Changing a nanobody against DinB

The binder covers a mixed surface on the damage-inducible protein DinB from Chloroflexota: a stretch of helices, the strands beside them, and loops rich in charged residues. The binder is a nanobody with three variable loops, CDR1 to CDR3, and both chains are numbered sequentially rather than by an antibody scheme.

Target: MKPTDTLTTLFSHNLWANLRLLERCVVLSSKQLDATIAGTYGSIRDTLQHIVTGEQLYFSLISTGQRYDRPEDAPPMKLAEMMESLRTTGAGLIEWAPKVQADDTFQDDWDGTLLDVPKTIILTQAINHATEHRAQIMAILTQLGIQPPELDGWTYFAEQER

Starting binder: EVQLVESGGGLVQAGGSLRLSCAASGFTVSSANTYWYRQAPGKEREWVAAIKTNGRTRYADSVKGRFTISRDNSKNTVYLQMNSLKPEDTAVYYCNVRIKKGLILYYSYWGQGTQVTVSS

Predicted complex (target, then binder):
Amino acid sequence: MKPTDTLTTLFSHNLWANLRLLERCVVLSSKQLDATIAGTYGSIRDTLQHIVTGEQLYFSLISTGQRYDRPEDAPPMKLAEMMESLRTTGAGLIEWAPKVQADDTFQDDWDGTLLDVPKTIILTQAINHATEHRAQIMAILTQLGIQPPELDGWTYFAEQER
Amino acid sequence: EVQLVESGGGLVQAGGSLRLSCAASGFTVSSANTYWYRQAPGKEREWVAAIKTNGRTRYADSVKGRFTISRDNSKNTVYLQMNSLKPEDTAVYYCNVRIKKGLILYYSYWGQGTQVTVSS
């Protein structure tokens, strides 16, 4: 693996980790996908959708400065559609993250007060949000007796050297 | 801790009415967008109605004029009044809220659902 900047590495790992988790989840039954445990966001299915929806929003904010919210009448995504969405938004975040300037902002409404939000916080949240929710899904897989995939930075590095 | 509890489902004859309730805890219903969805056997979950924080309401074409979504802030509850029910309205009805935690991202929470069965 050739050296590159930290942002490109973080978002490249993020895309790889999301797809690797989805690949494990595509073989699950509907009952397994709908399993939940206390202390997590929701089921595997709902948490995967939440990762996808969050990344669509974060990529839209980074690349266009505008919110994207999934329409209320959109049909549920199948896991294959989730993977294709993550390929698009993940590649987009890899491309756009290094272009963010320290003083770039997005305006958001906090309880009736308009705040300028640094795009650097959106980049930070994109990584942390996905990491947190991937861990929750891996915990549910463990409770179901299913071996979770390895998603850490060392496994990513090892796979790039192959 | 966000929780949603649907109630008011049951068996009703075509042309009848039901009122569904979504009792919320862990947040204030006036500060969240609230949605009703339904899922019939063998079908994908579909959107039915929405009430936004500003009080605006929206409806799927299949239910316009028959269903009314409303909010009672004093009871922290959202309602779906369903009139002129048809057999194709038979489904499990789910309450969904989208709550902004901090800045930017909405978190989506679901109730367990309530069964509505419309007999011909």

All structures and binding effects here are model predictions, and experiments might show otherwise. Each candidate is made from and compared with the baseline, the best design so far.

1. The change R56->K swaps one positive side chain for another in CDR2, where R56 has no steady hold on the target. Is predicted binding tighter, looser or the same? Tighter. K56 makes no lasting contact either, so the contacts leave the gain unexplained. The change joins the baseline.

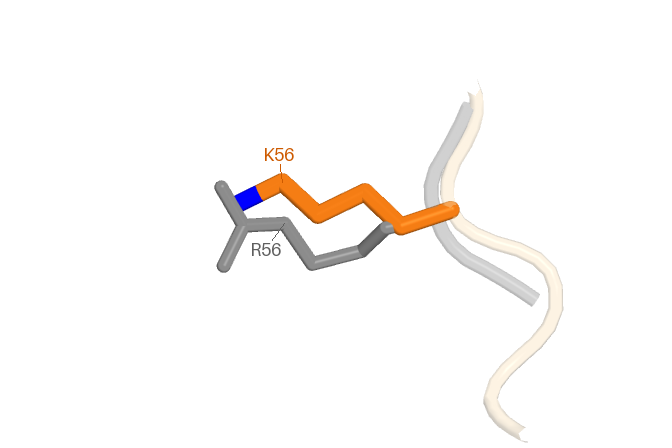
R56->K, with no target residue near enough to draw; close-ups show old side chains in gray, new ones in orange and target residues in blue. Throughout, dashed lines are the polar contacts of just the one model drawn; the description keeps to bonds found in a majority of the models.

2. Y35->F in CDR1 comes with Y107->D in CDR3. Y35 rests against the target's E72, and Y107 against its Y41 and H50. What is the predicted consequence for binding? It is greatly reduced, and the candidate has no reliable placement on the target. Aspartate probably cannot replace an aromatic ring's broad packing, but the hydroxyl lost at position 35 could also matter.

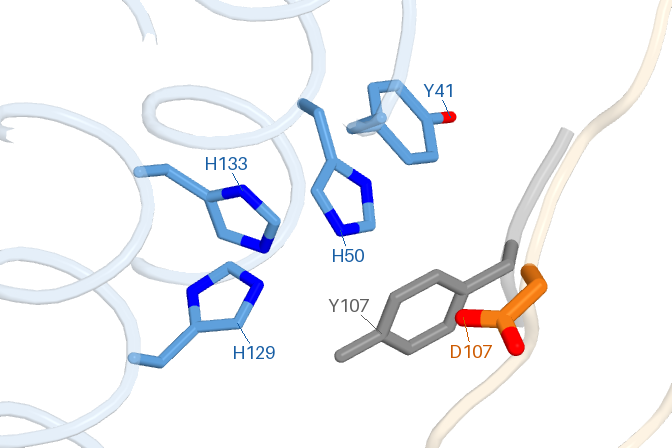
Y107->D laid onto the baseline's pose, beside target Y41, H50, H129 and H133.

3. This candidate pairs R58->H in CDR2 with L105->K in CDR3. R58 forms a salt bridge with target E72, while L105 nestles against target H50, G54, L57 and H129. Is it predicted to bind more tightly? No, far more weakly, with no dependable pose. Mostly neutral histidine would weaken the salt bridge, and lysine would bring charge into a packed site. Either could be responsible.

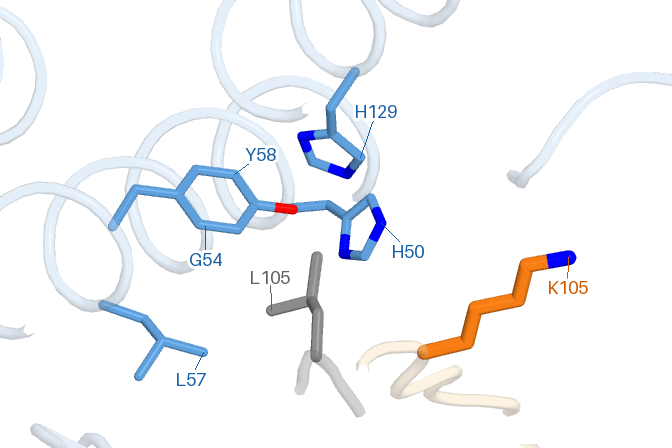
L105->K laid onto the baseline's pose, among target H50, G54, L57, Y58 and H129.

4. R58->H now accompanies G102->V, altering both the partner of target E72 and a CDR3 glycine that grazes target W110. Is that bad news for binding? Yes, predicted binding suffers badly, and the binder's position becomes uncertain. Branched valine may restrict a bend that glycine allows, though its effect cannot be separated from the loss of arginine.

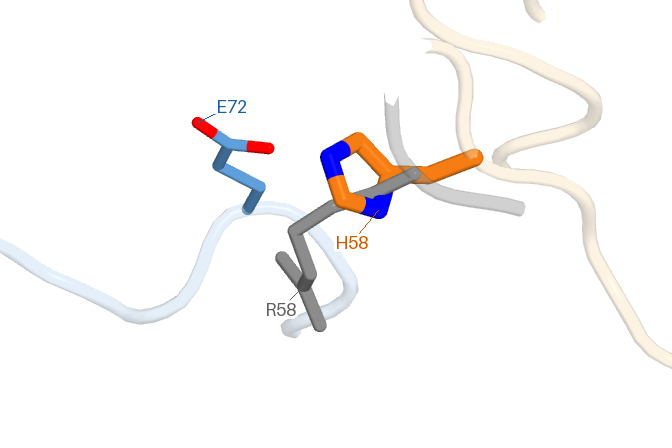
R58->H beside target E72.

5. L103->D replaces a CDR3 leucine lying against the target's D108, W110 and L115. Is the interaction likely to be reinforced? No, it is predicted to be severely undermined, and no convincing pose emerges. A negative charge probably suits neither the greasy W110 and L115 nor the acidic D108.

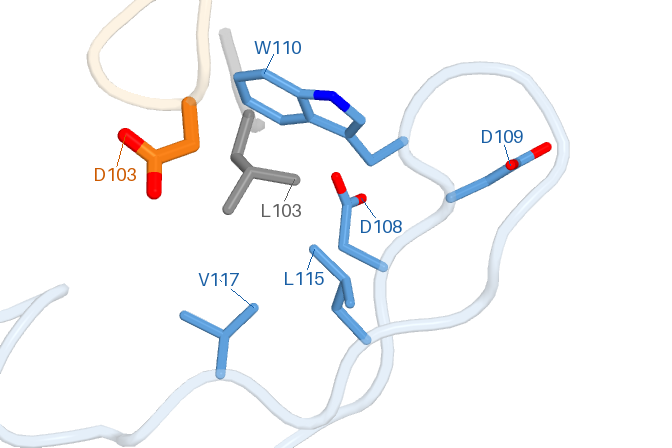
L103->D laid onto the baseline's pose, near target D108, D109, W110, L115 and V117.

6. T28->S and N33->H both fall in CDR1, at residues without lasting target contacts. Does predicted binding tighten, loosen or stay put? It tightens. Neither new residue engages the target steadily, but binder L103 now packs against target V117, and binder Y109 against target Y41. CDR3 may be seated better, though neither change can take the credit alone. Both are carried forward.

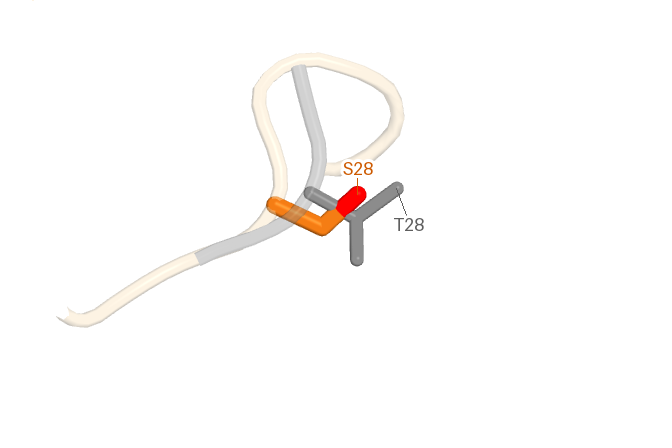
T28->S, with no target residue close enough to show.

7. I104->R and Y106->S alter CDR3 together. I104 packs against target L57, Y58, L61, F106 and D108, and its backbone hydrogen-bonds to R67 and D108. Binder Y106 only brushes target H50 and R67. How does binding respond? It is predicted to fall steeply, leaving no trustworthy pose. Arginine seems ill suited to such a hydrophobic patch, but the serine may contribute too.

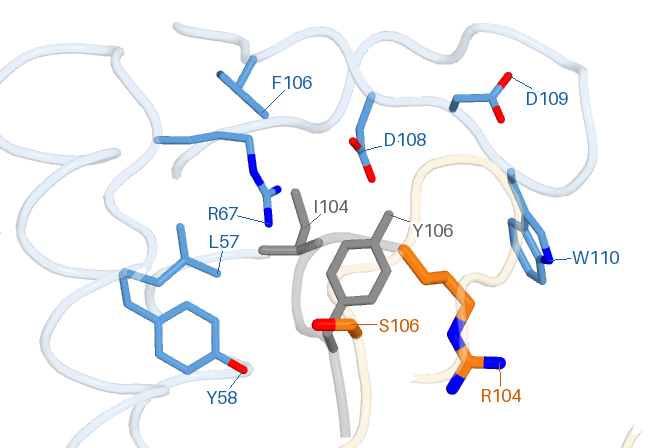
I104->R and Y106->S laid onto the baseline's pose, with target L57, Y58, R67, F106 and D108.

8. Y106->W, on its own, enlarges the ring that skims target H50 and R67. Does this candidate bind more tightly than the baseline? No, predicted binding is much weaker, and its placement is unresolved. Such light contacts hardly explain the loss. Perhaps the loop's shape depends on tyrosine's particular fit.

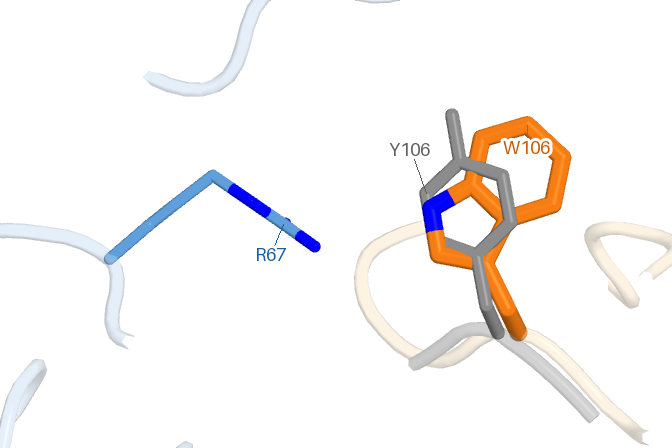
Y106->W beside target R67.

9. L103->I and L105->Y replace two CDR3 leucines. The first touches target D108, W110, L115 and V117, and the second H50, G54, L57 and H129. Does binding suffer? Yes, heavily, according to the prediction, which settles on no clear pose. Isoleucine branches closer to the backbone and tyrosine is bulkier, so either may misfit despite remaining largely hydrophobic.

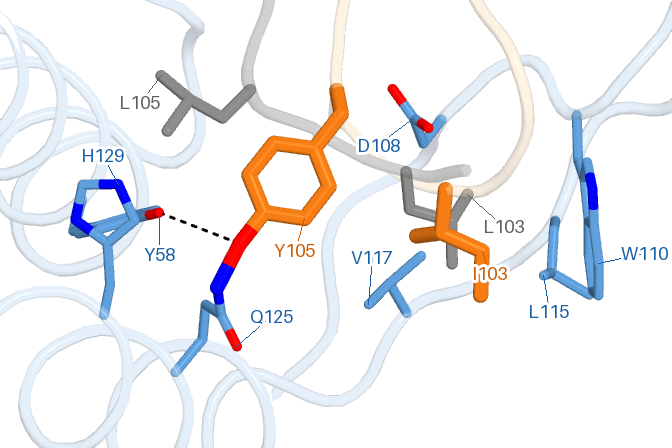
L103->I and L105->Y near target Y58, D108, W110, L115, V117 and H129.

10. T57->I makes a CDR2 residue more hydrophobic, at a position with no stable target contact. Is this likely to strengthen the interaction? Yes, the prediction is for stronger binding. I57 also stays clear of the target, so any benefit is presumably indirect. The baseline takes on this change.

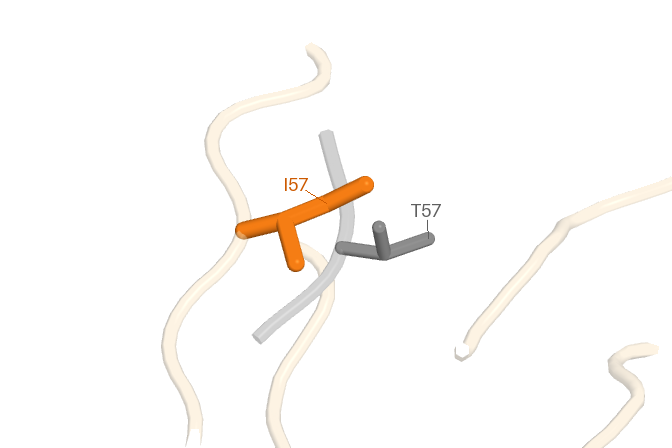
T57->I, with no target residue within drawing range.

11. L103->F puts an aromatic ring where leucine meets target D108, W110, L115 and V117. What is the verdict: tighter, looser or the same? Looser, as predicted, though the candidate still docks. F103 touches the same four residues. Compared with aspartate, it suggests that hydrophobic character preserves the contact, while leucine's shape fits better.

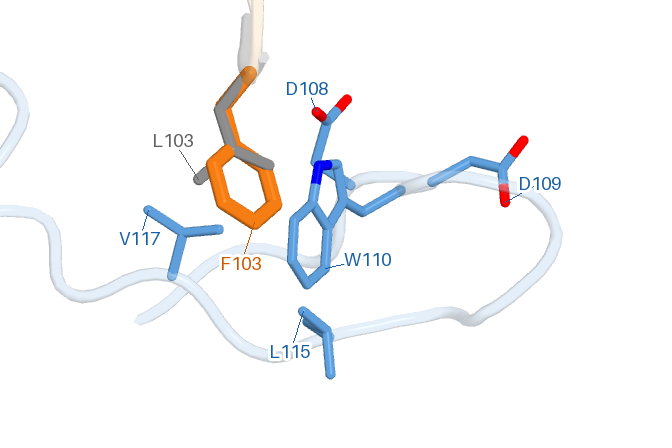
L103->F among target D108, D109, W110, L115 and V117.

12. L105->S shrinks the side chain set against target H50, G54, L57 and H129. What does that do to binding? Predicted binding drops sharply, and no firm pose remains. This single change shows that the position matters in itself: small, polar serine probably leaves unfilled the space that leucine occupies.

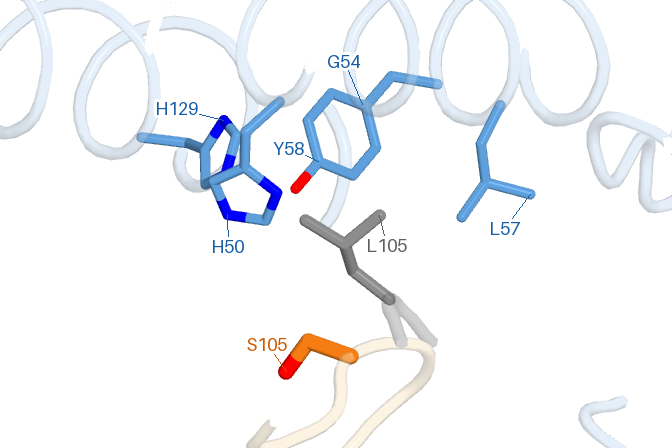
L105->S among target H50, G54, L57, Y58 and H129.

13. G102->M adds a long side chain where glycine lightly touches target D109 and W110. Is the predicted grip any tighter? No, it is far weaker. M102 finds no steady partner, binder I104 loses target Y58, and binder Y109 loses target Y41. Binder K100 also sits close to target R67, positive against positive. The loop appears to shift without glycine, which would fit the earlier valine result too.

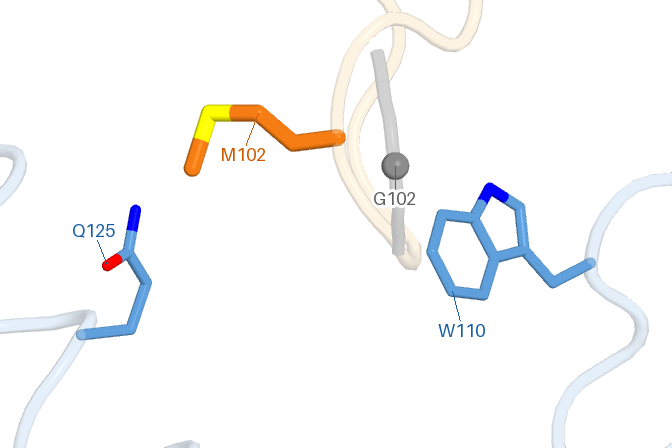
G102->M near target W110 and Q125.

14. Y106->G removes the side chain that makes glancing contact with target H50 and R67. Is this bad news for binding? Yes, the predicted loss is large, and the binder cannot be placed with confidence. Since both enlarging and removing the ring cost so much, tyrosine may support CDR3's conformation in a way its target contacts do not reveal.

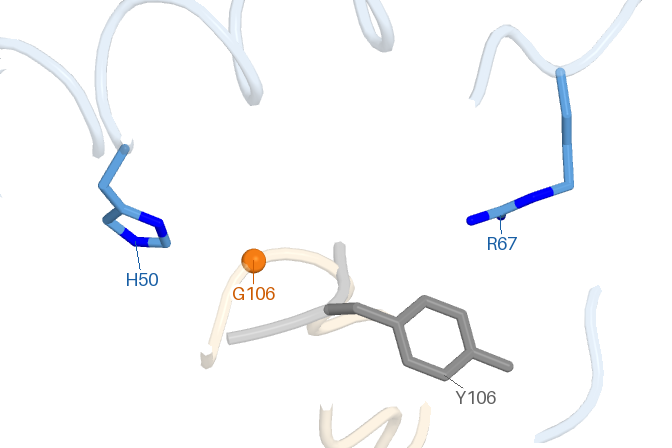
Y106->G laid onto the baseline's pose, near target H50 and R67.

15. T53->I trades a hydroxyl for more hydrocarbon in CDR2, where T53 has no persistent target contact. Is the interaction likely to be reinforced? Yes, predicted binding improves. I53 has no steady partner on the target either, so the contacts offer no explanation. The change is kept.

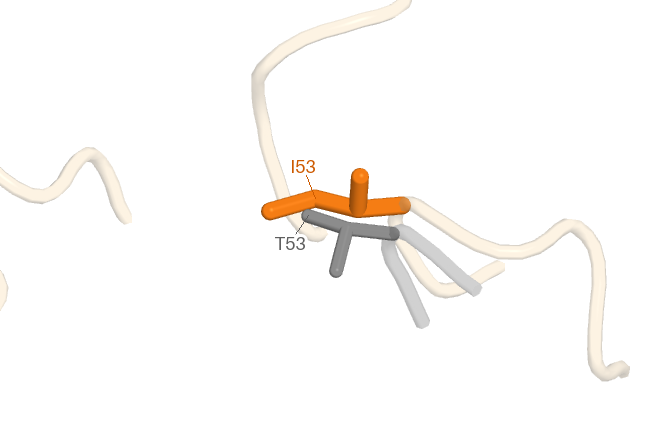
T53->I, with no target residue near enough to appear.

16. R58->Y and L105->R replace the arginine paired with target E72 and the leucine against target H50, G54, L57 and H129. Is predicted binding tighter, looser or unchanged? Much looser, with no credible pose. Tyrosine cannot form the salt bridge, and arginine is long and charged for the leucine's site. Their shares of the loss are unknown.

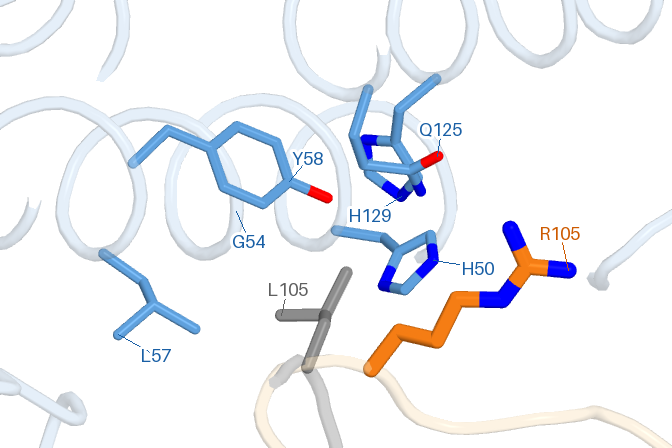
L105->R among target H50, G54, L57, Y58, Q125 and H129.

The best design overall is candidate 15, which carries T28->S, N33->H, T53->I, R56->K and T57->I. Its modelled interface is confident and its predicted binding far better than the start's, although none of these five residues steadily touches the target.

Final binder: EVQLVESGGGLVQAGGSLRLSCAASGFSVSSAHTYWYRQAPGKEREWVAAIKINGKIRYADSVKGRFTISRDNSKNTVYLQMNSLKPEDTAVYYCNVRIKKGLILYYSYWGQGTQVTVSS

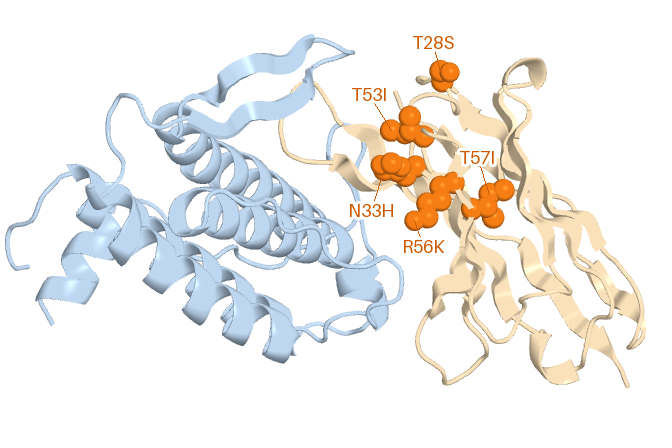
The final complex, with the target in pale blue, the binder in pale orange and side chains that differ from the start as orange spheres.

For this target, the predictions favor a CDR3 with closely fitted hydrophobic side chains: leucine at 103 against target W110, L115 and V117, isoleucine at 104 against L57, Y58, L61 and F106, and leucine at 105 against H50, G54, L57 and H129. They also favor glycine at 102 and tyrosine at 106, which packs against target R67 in the final model. Binder Y107 and Y109 cover target Y41, and binder K100 pairs with target D108.

Outside CDR3, the binder's positive K52 and R58 form salt bridges with target E72, which its Y35, Y37 and W47 also contact, while binder E44 pairs with target K78. The case for Y35, R58, I104 and Y107 is less direct, since each was changed only alongside another residue.

The predictions argue against adding charge to the hydrophobic contacts, resizing residues 103, 105 or 106, or giving 102 a side chain. They favor preserving that core and varying the CDR1 and CDR2 positions outside the contact surface.